Q: The target is a type II toxin-antitoxin system RelE/ParE family toxin from Alphaproteobacteria.

Target sequence: MKVRFSRQARADLAEITAVISRDNPRRAETYTDELEAACTGLSDTPEAFQVFRRRNGQEIRRRPYGNYVILYRINGRHVDILRIIHGARNYQRLFPPPA

Starting binder: QKKKDDDDDDDDWVDLTELRKIFKKHPELKPEIRRAVKSAGNKREARRAIERIFKQYGLPPSPQMADFLFVLLKAA

A: Every structure and binding outcome discussed here is a computational prediction, not a measurement.

Q: The first mutant carries F68Y and A76T. The binder's F68 rests against target F5, R10 and L13, and A76 makes a backbone hydrogen bond to target S21. What happens?

A: Binding is predicted to stay level, so the starting design remains the incumbent. Y68 trades target L13 for a hydrogen bond to E36, and T76 trades S21 for A28 and E29. The exchanges may cancel out.

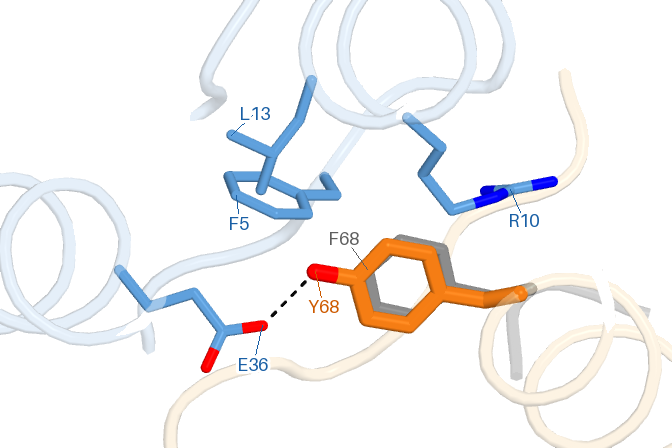
F68Y beside target F5, R10, L13 and E36, with the old side chain gray, the new one orange and target residues blue. In every panel, a dashed line is a polar contact in that particular model; the text follows the consensus of the predictions, so the two can differ.

Q: What about D12N, W13N and R20M? D12 forms salt bridges with target R7 and R10, W13 covers target R4, F5, S6 and D80, and R20 pairs with target D33 and E36.

A: The result is a large predicted loss. The neutral replacements give up those salt bridges, and N13 reaches only target R4 and F5. Any of these could contribute.

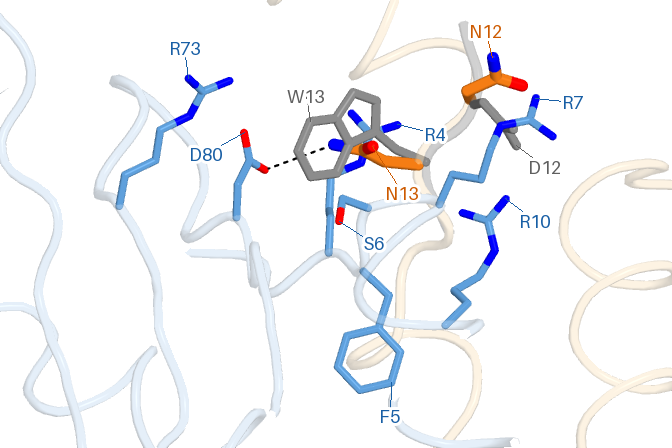
D12N and W13N near target R4, F5, R7 and R10.

Q: And F68L, A75R and A76L? Alongside F68 and A76, A75 nestles against target A14, T17 and A18.

A: This is expected to be a weaker binder. L68 loses target F5 and L13, while R75 loses A14 and T17. L76 gains contacts, but perhaps too little to offset the missing ring and the bulk at 75.

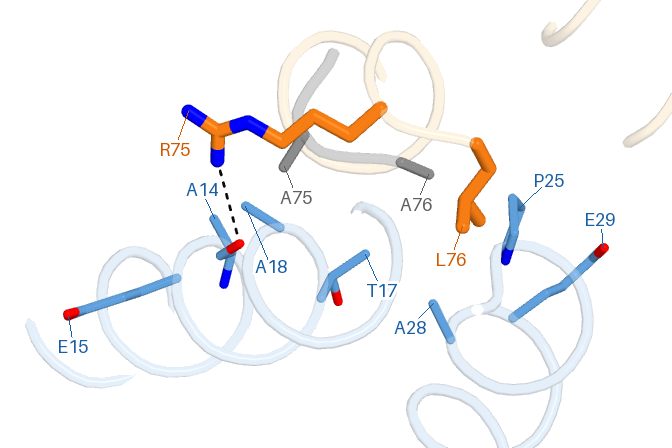
A75R and A76L near target A14, T17, A18 and E29.

Q: How do D9Y and D12L fare? D9 only grazes target R4, while D12 has its salt bridges.

A: They are predicted to be harmless, and the incumbent stays. L12 lacks the salt bridges but still lies against target R7 and keeps a backbone hydrogen bond to R10, suggesting that the charge is dispensable. Y9 stays peripheral.

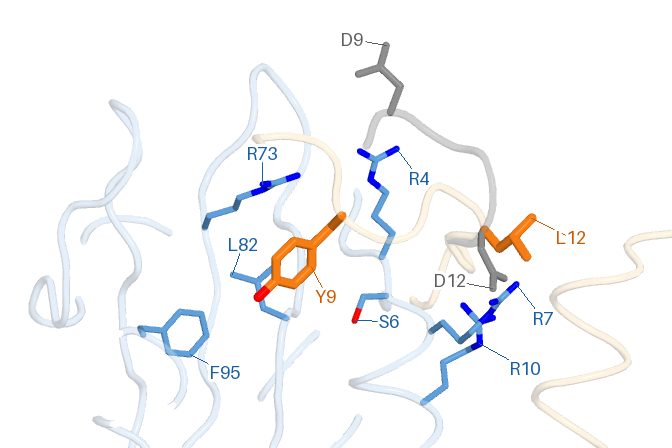
D9Y and D12L near target R4, R7, R10 and L82.

Q: What of D8E and D10P? D8 has no lasting contact, and D10 brushes target R4.

A: No real change is predicted. Neither new residue engages the target, so this stretch of loop probably contributes little.

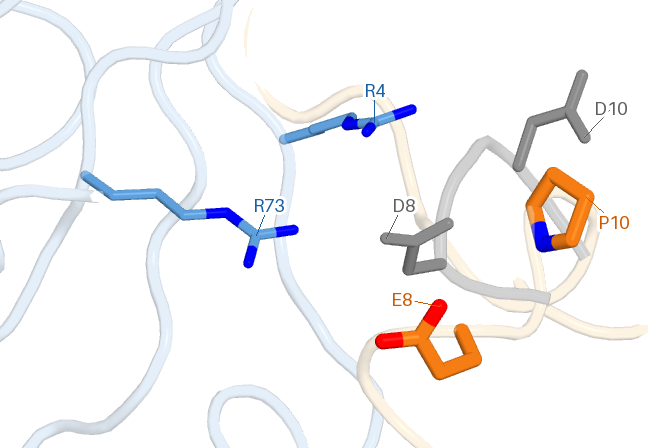
D8E and D10P near target R4 and R73.

Q: Now L16I and A76Q. L16 bonds backbone to backbone with target V3 and sits against F5, E36 and T40, while A76 bonds to target S21.

A: The pair is predicted to boost binding, and this mutant becomes the incumbent. Both positions keep their contacts. Branched I16 also leans on target V3, and the longer Q76 reaches T17 and E29. Either may supply the benefit.

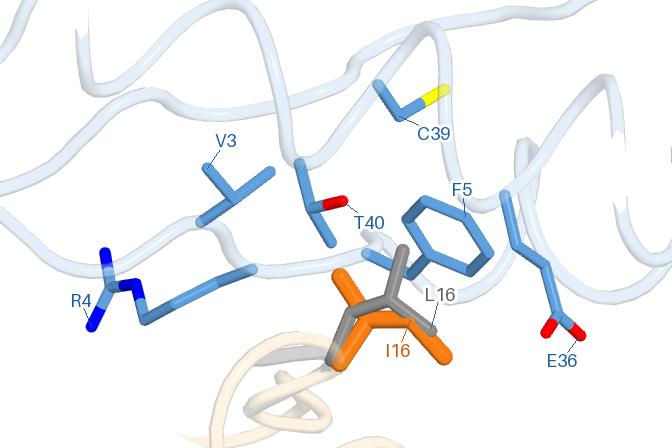
L16I among target V3, F5, E36 and T40.

Q: What follows from A46G, R47M and P63D, at positions with no stable contact with the target?

A: They bring a predicted gain and are carried forward in the new incumbent. The new residues also stay clear of the target, though the binder's Q76 gains a hydrogen bond to target T17. The effect is presumably indirect, and the contacts do not reveal its source.

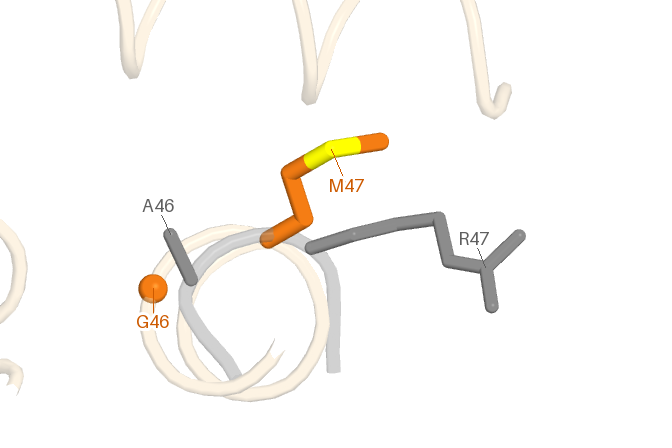
A46G and R47M, with no target residue close enough to be drawn.

Q: Consider Q64N, V71E and Q76N. Q64 is off the interface, V71 now just skims target A14, and Q76 engages target T17, S21 and E29.

A: Predicted binding holds steady, and the incumbent stands. N76 hydrogen bonds to target S21 and the P25 backbone, so a shorter amide seems able to find alternative partners. N64 and E71 hardly reach the target.

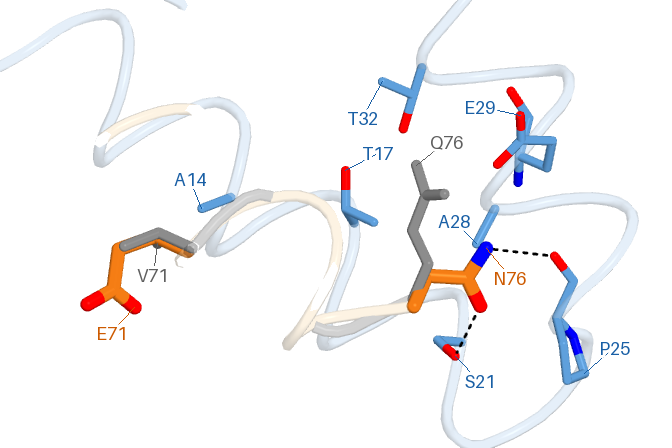
V71E and Q76N near target A14, T17, S21 and P25.

Q: And I16V, T17A and V71A? I16 lies against target V3, F5, E36 and T40, the binder's T17 hydrogen bonds to the V3 backbone, and V71 is marginal.

A: These are predicted to diminish binding. V16 loses its side-chain contact with target V3, and A17 loses the hydrogen bonds to it. The binder's F68 also leaves target F5. The grip on the target's strand probably loosens.

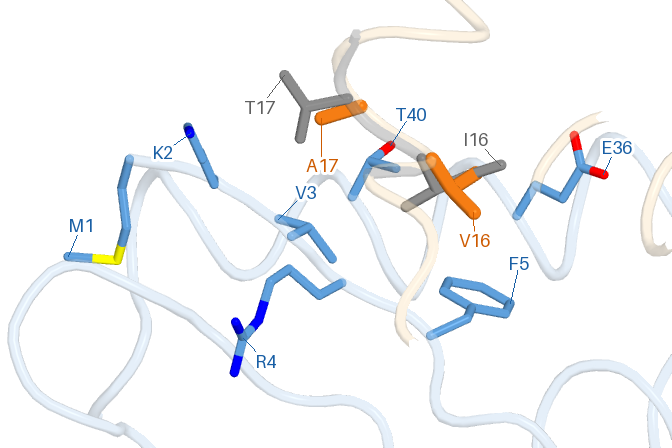
I16V and T17A near target V3, F5 and T40.

Q: What about D9E, R20K and R34H? R20 pairs with target D33 and E36, while D9 and R34 now only brush target R7 and E29, respectively.

A: The combination is predicted to be harmful. K20 rests on target T40 without either salt bridge, although the binder's K30 picks up D33. E9 and H34 lose touch, and I16 slips from target V3 and E36. The blame may be shared.

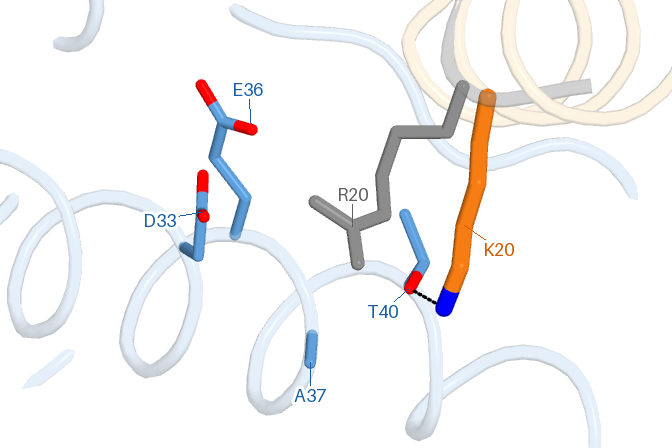
R20K near target D33, E36 and T40.

Q: How about R34M and Q76R? R34 is at the fringe of target E29, and Q76 hydrogen bonds to target T17 and S21.

A: A weaker binder is expected. M34 makes no contact. R76 gains a salt bridge with target E29 but gives up both hydrogen bonds, which may be a poor exchange.

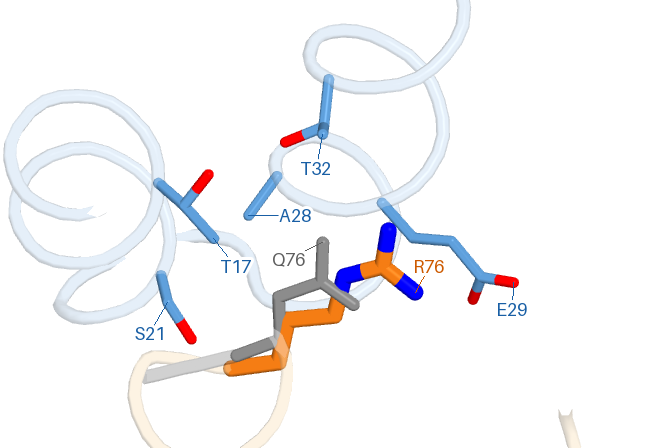
Q76R near target T17, S21 and E29.

Q: Take I16Q, R20K and A75S. I16 and R20 both touch target E36, among their other partners, and A75 now touches target A18.

A: This mutant is predicted to bind about as well as the incumbent, which stays. Q16 retains the backbone bond to target V3 and contact with F5, and S75 remains against A18. K20 hydrogen bonds to target T40 while the binder's K30 pairs with D33, possibly compensating for the arginine.

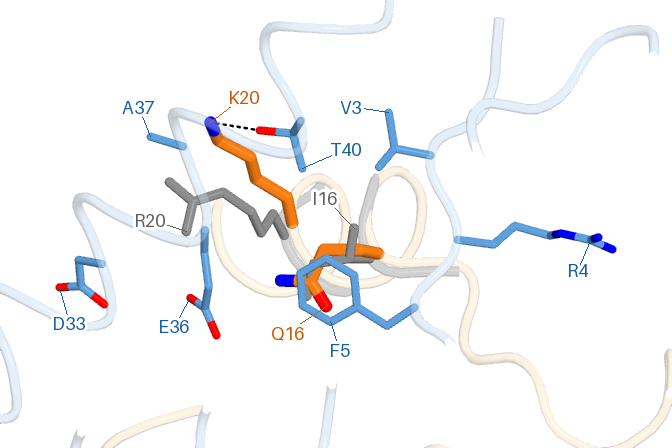
I16Q and R20K near target V3, F5, E36 and T40.

Q: What do I16V, R20Y and L72F do? I16 and R20 have their usual partners, and L72 lies against target L13, T17 and T32.

A: They are predicted to diminish binding sharply. Y20 hydrogen bonds to target E36 but cannot form salt bridges, V16 loses E36 and T40, and F72 trades T17 for E36. The binder's T17 loses its backbone pairing with target V3, so the added rings may disturb the fit.

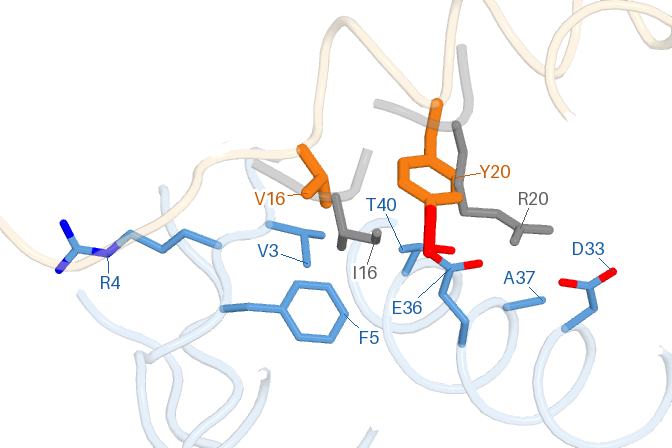
I16V and R20Y near target V3, F5, D33 and E36.

Q: And D12E, V71T and A75P? D12 holds target R7 and R10, V71 skims target A14, and A75 touches target A18.

A: Here there is a predicted loss. E12 keeps only its backbone bonds, and T71 remains marginal. P75 leaves the target, and the binder's Q76 loses target T17 and S21. Proline may distort the end of the helix.

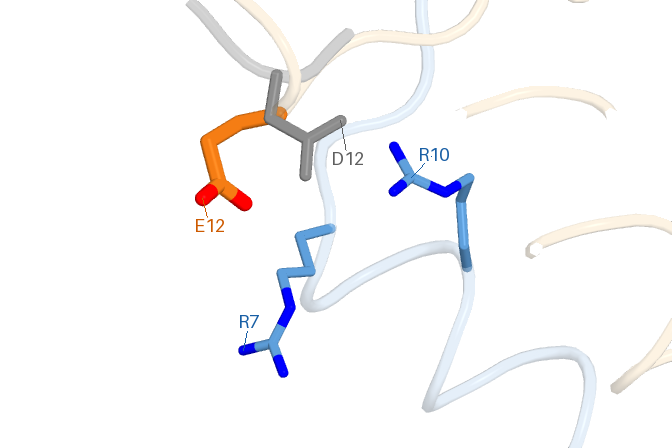
D12E beside target R7 and R10.

Q: What about D12W, W13E and D15W? D12 holds target R7 and R10, W13 spans target R4, F5, S6 and D80, and D15 forms a salt bridge with target K2.

A: A much weaker binder is expected. W12 loses its bonds, E13 disengages, and W15 spreads over target K2, V3, R4 and H78 without a salt bridge. The backbone pairing between the binder's T17 and target V3 also goes, suggesting that the strand is displaced.

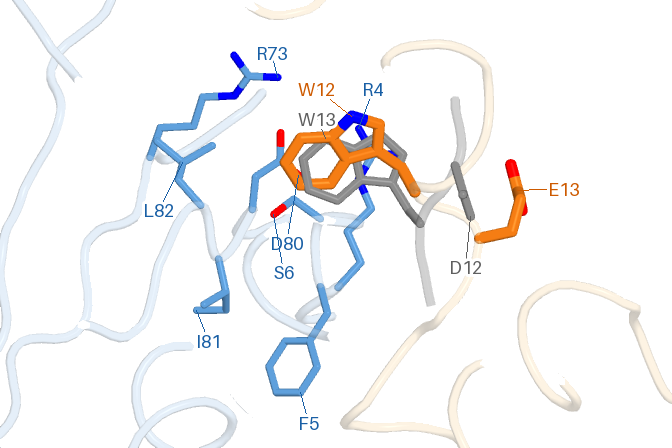
D12W and W13E near target R4, F5, S6 and D80.

Q: How do W13T and F68Y fare? W13 covers the target's strands, and F68 meets target F5, R10 and L13.

A: They are predicted to be harmless, though not adopted. T13 touches only target R4, while Y68 keeps the ring's contacts and hydrogen bonds to E36. Threonine suits strands, which may help, or Y68 may mask a cost.

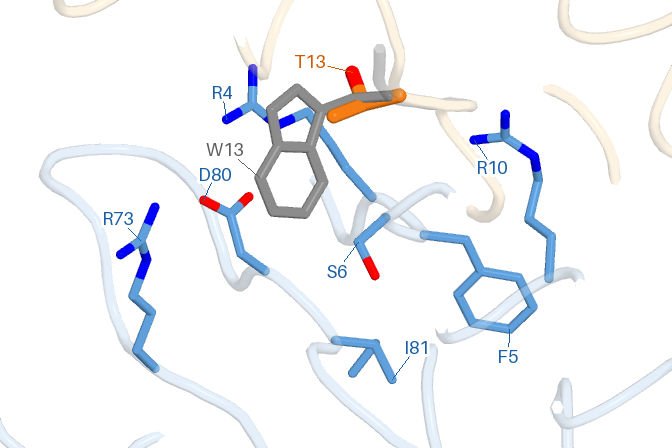
W13T near target R4, F5, S6 and D80.

Q: Now W13Y, R20N and Q76H. W13 lies across target R4, F5, S6 and D80, R20 pairs with target D33 and E36, and Q76 bonds to target T17 and S21.

A: The predicted loss is large. Y13 preserves the tryptophan's contacts, so suspicion falls on the others. Short, neutral N20 scarcely reaches target E36 and T40, and H76 lacks the glutamine's hydrogen bonds.

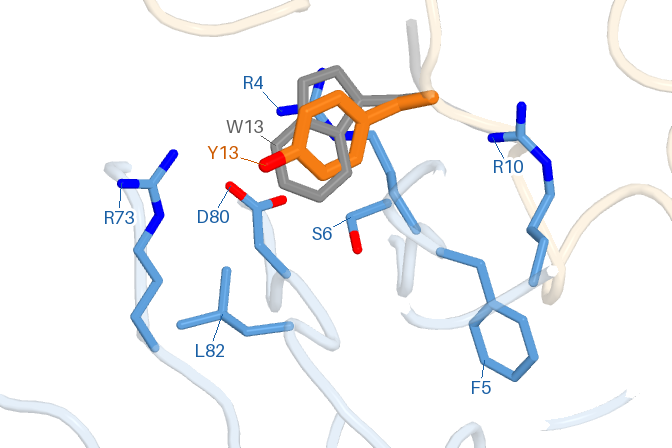
W13Y near target R4, F5, S6 and D80.

Q: And D9P with Q76R? D9 grazes target R7, and Q76 meets target T17, S21 and E29.

A: This pair is predicted to be very harmful. R76 again pairs with target E29, now losing T17 altogether as well as S21. P9 makes no contact but may constrain the loop, so the arginine need not explain the whole drop.

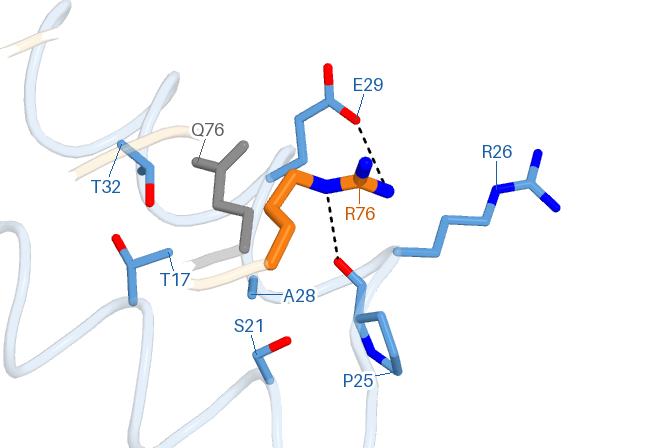
Q76R near target T17, S21 and E29.

Q: What about R34K, P60S and F68Y? R34 brushes target E29, P60 is away from the interface, and F68 rests on target F5, R10 and L13.

A: Binding is predicted to be essentially unchanged, so the incumbent remains. K34 forms a salt bridge with target E29, S60 stays clear, and Y68 swaps L13 for a hydrogen bond to E36. Lost contacts at the binder's I16 and Q76 may offset the additions.

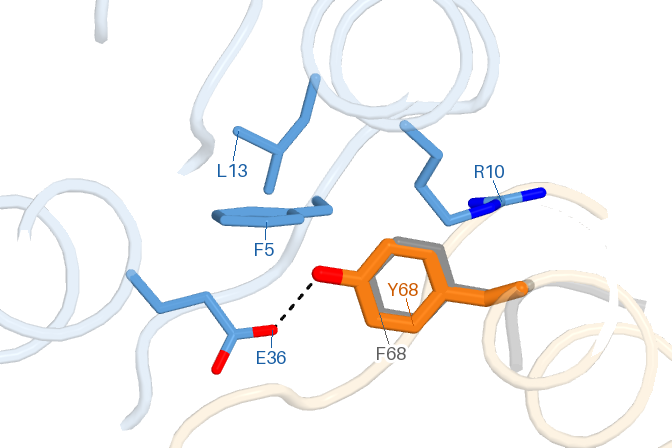
F68Y beside target F5, R10, L13 and E36.

Q: Which design comes out best?

A: The incumbent, carrying L16I, A46G, R47M, P63D and A76Q, is expected to be a much stronger binder than the start, and its interface is predicted with confidence.

Final binder: QKKKDDDDDDDDWVDITELRKIFKKHPELKPEIRRAVKSAGNKREGMRAIERIFKQYGLPPSDQMADFLFVLLKAQ

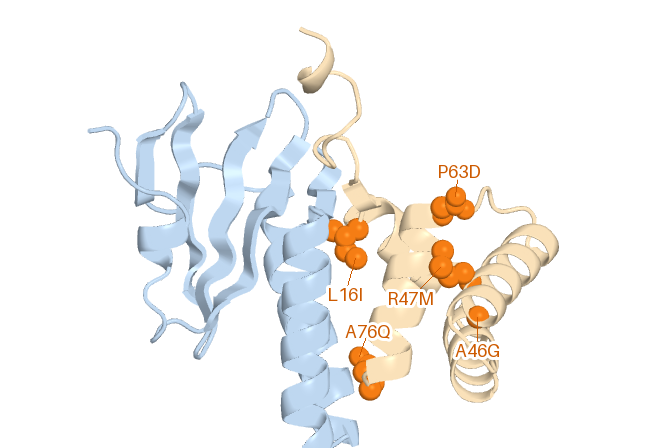
The final complex, with the target pale blue, the binder pale orange and side chains that differ from the start as orange spheres.

Q: What does this target want from a binder?

A: The predictions favor backbone pairing from binder positions 12 to 17 with target R7, F5 and V3. Around it, they favor isoleucine at 16, threonine at 17, and aspartates at 12 and 15 facing target R10 and K2, although leucine at 12 and glutamine at 16 appear tolerable. Tryptophan at 13 covers the target's strands, but threonine can stand in alongside Y68.

Against the target's helices, they favor arginine at 20 for D33 and E36, phenylalanine or tyrosine at 68, leucine at 72, alanine or serine at 75, and glutamine or asparagine at 76 for hydrogen bonds near S21.

They disfavor neutral residues at 20, valine at 16, arginine or proline at 75, arginine or histidine at 76, and changes that disrupt the backbone pairing. Because the replacements come in groups, each preference is an inference.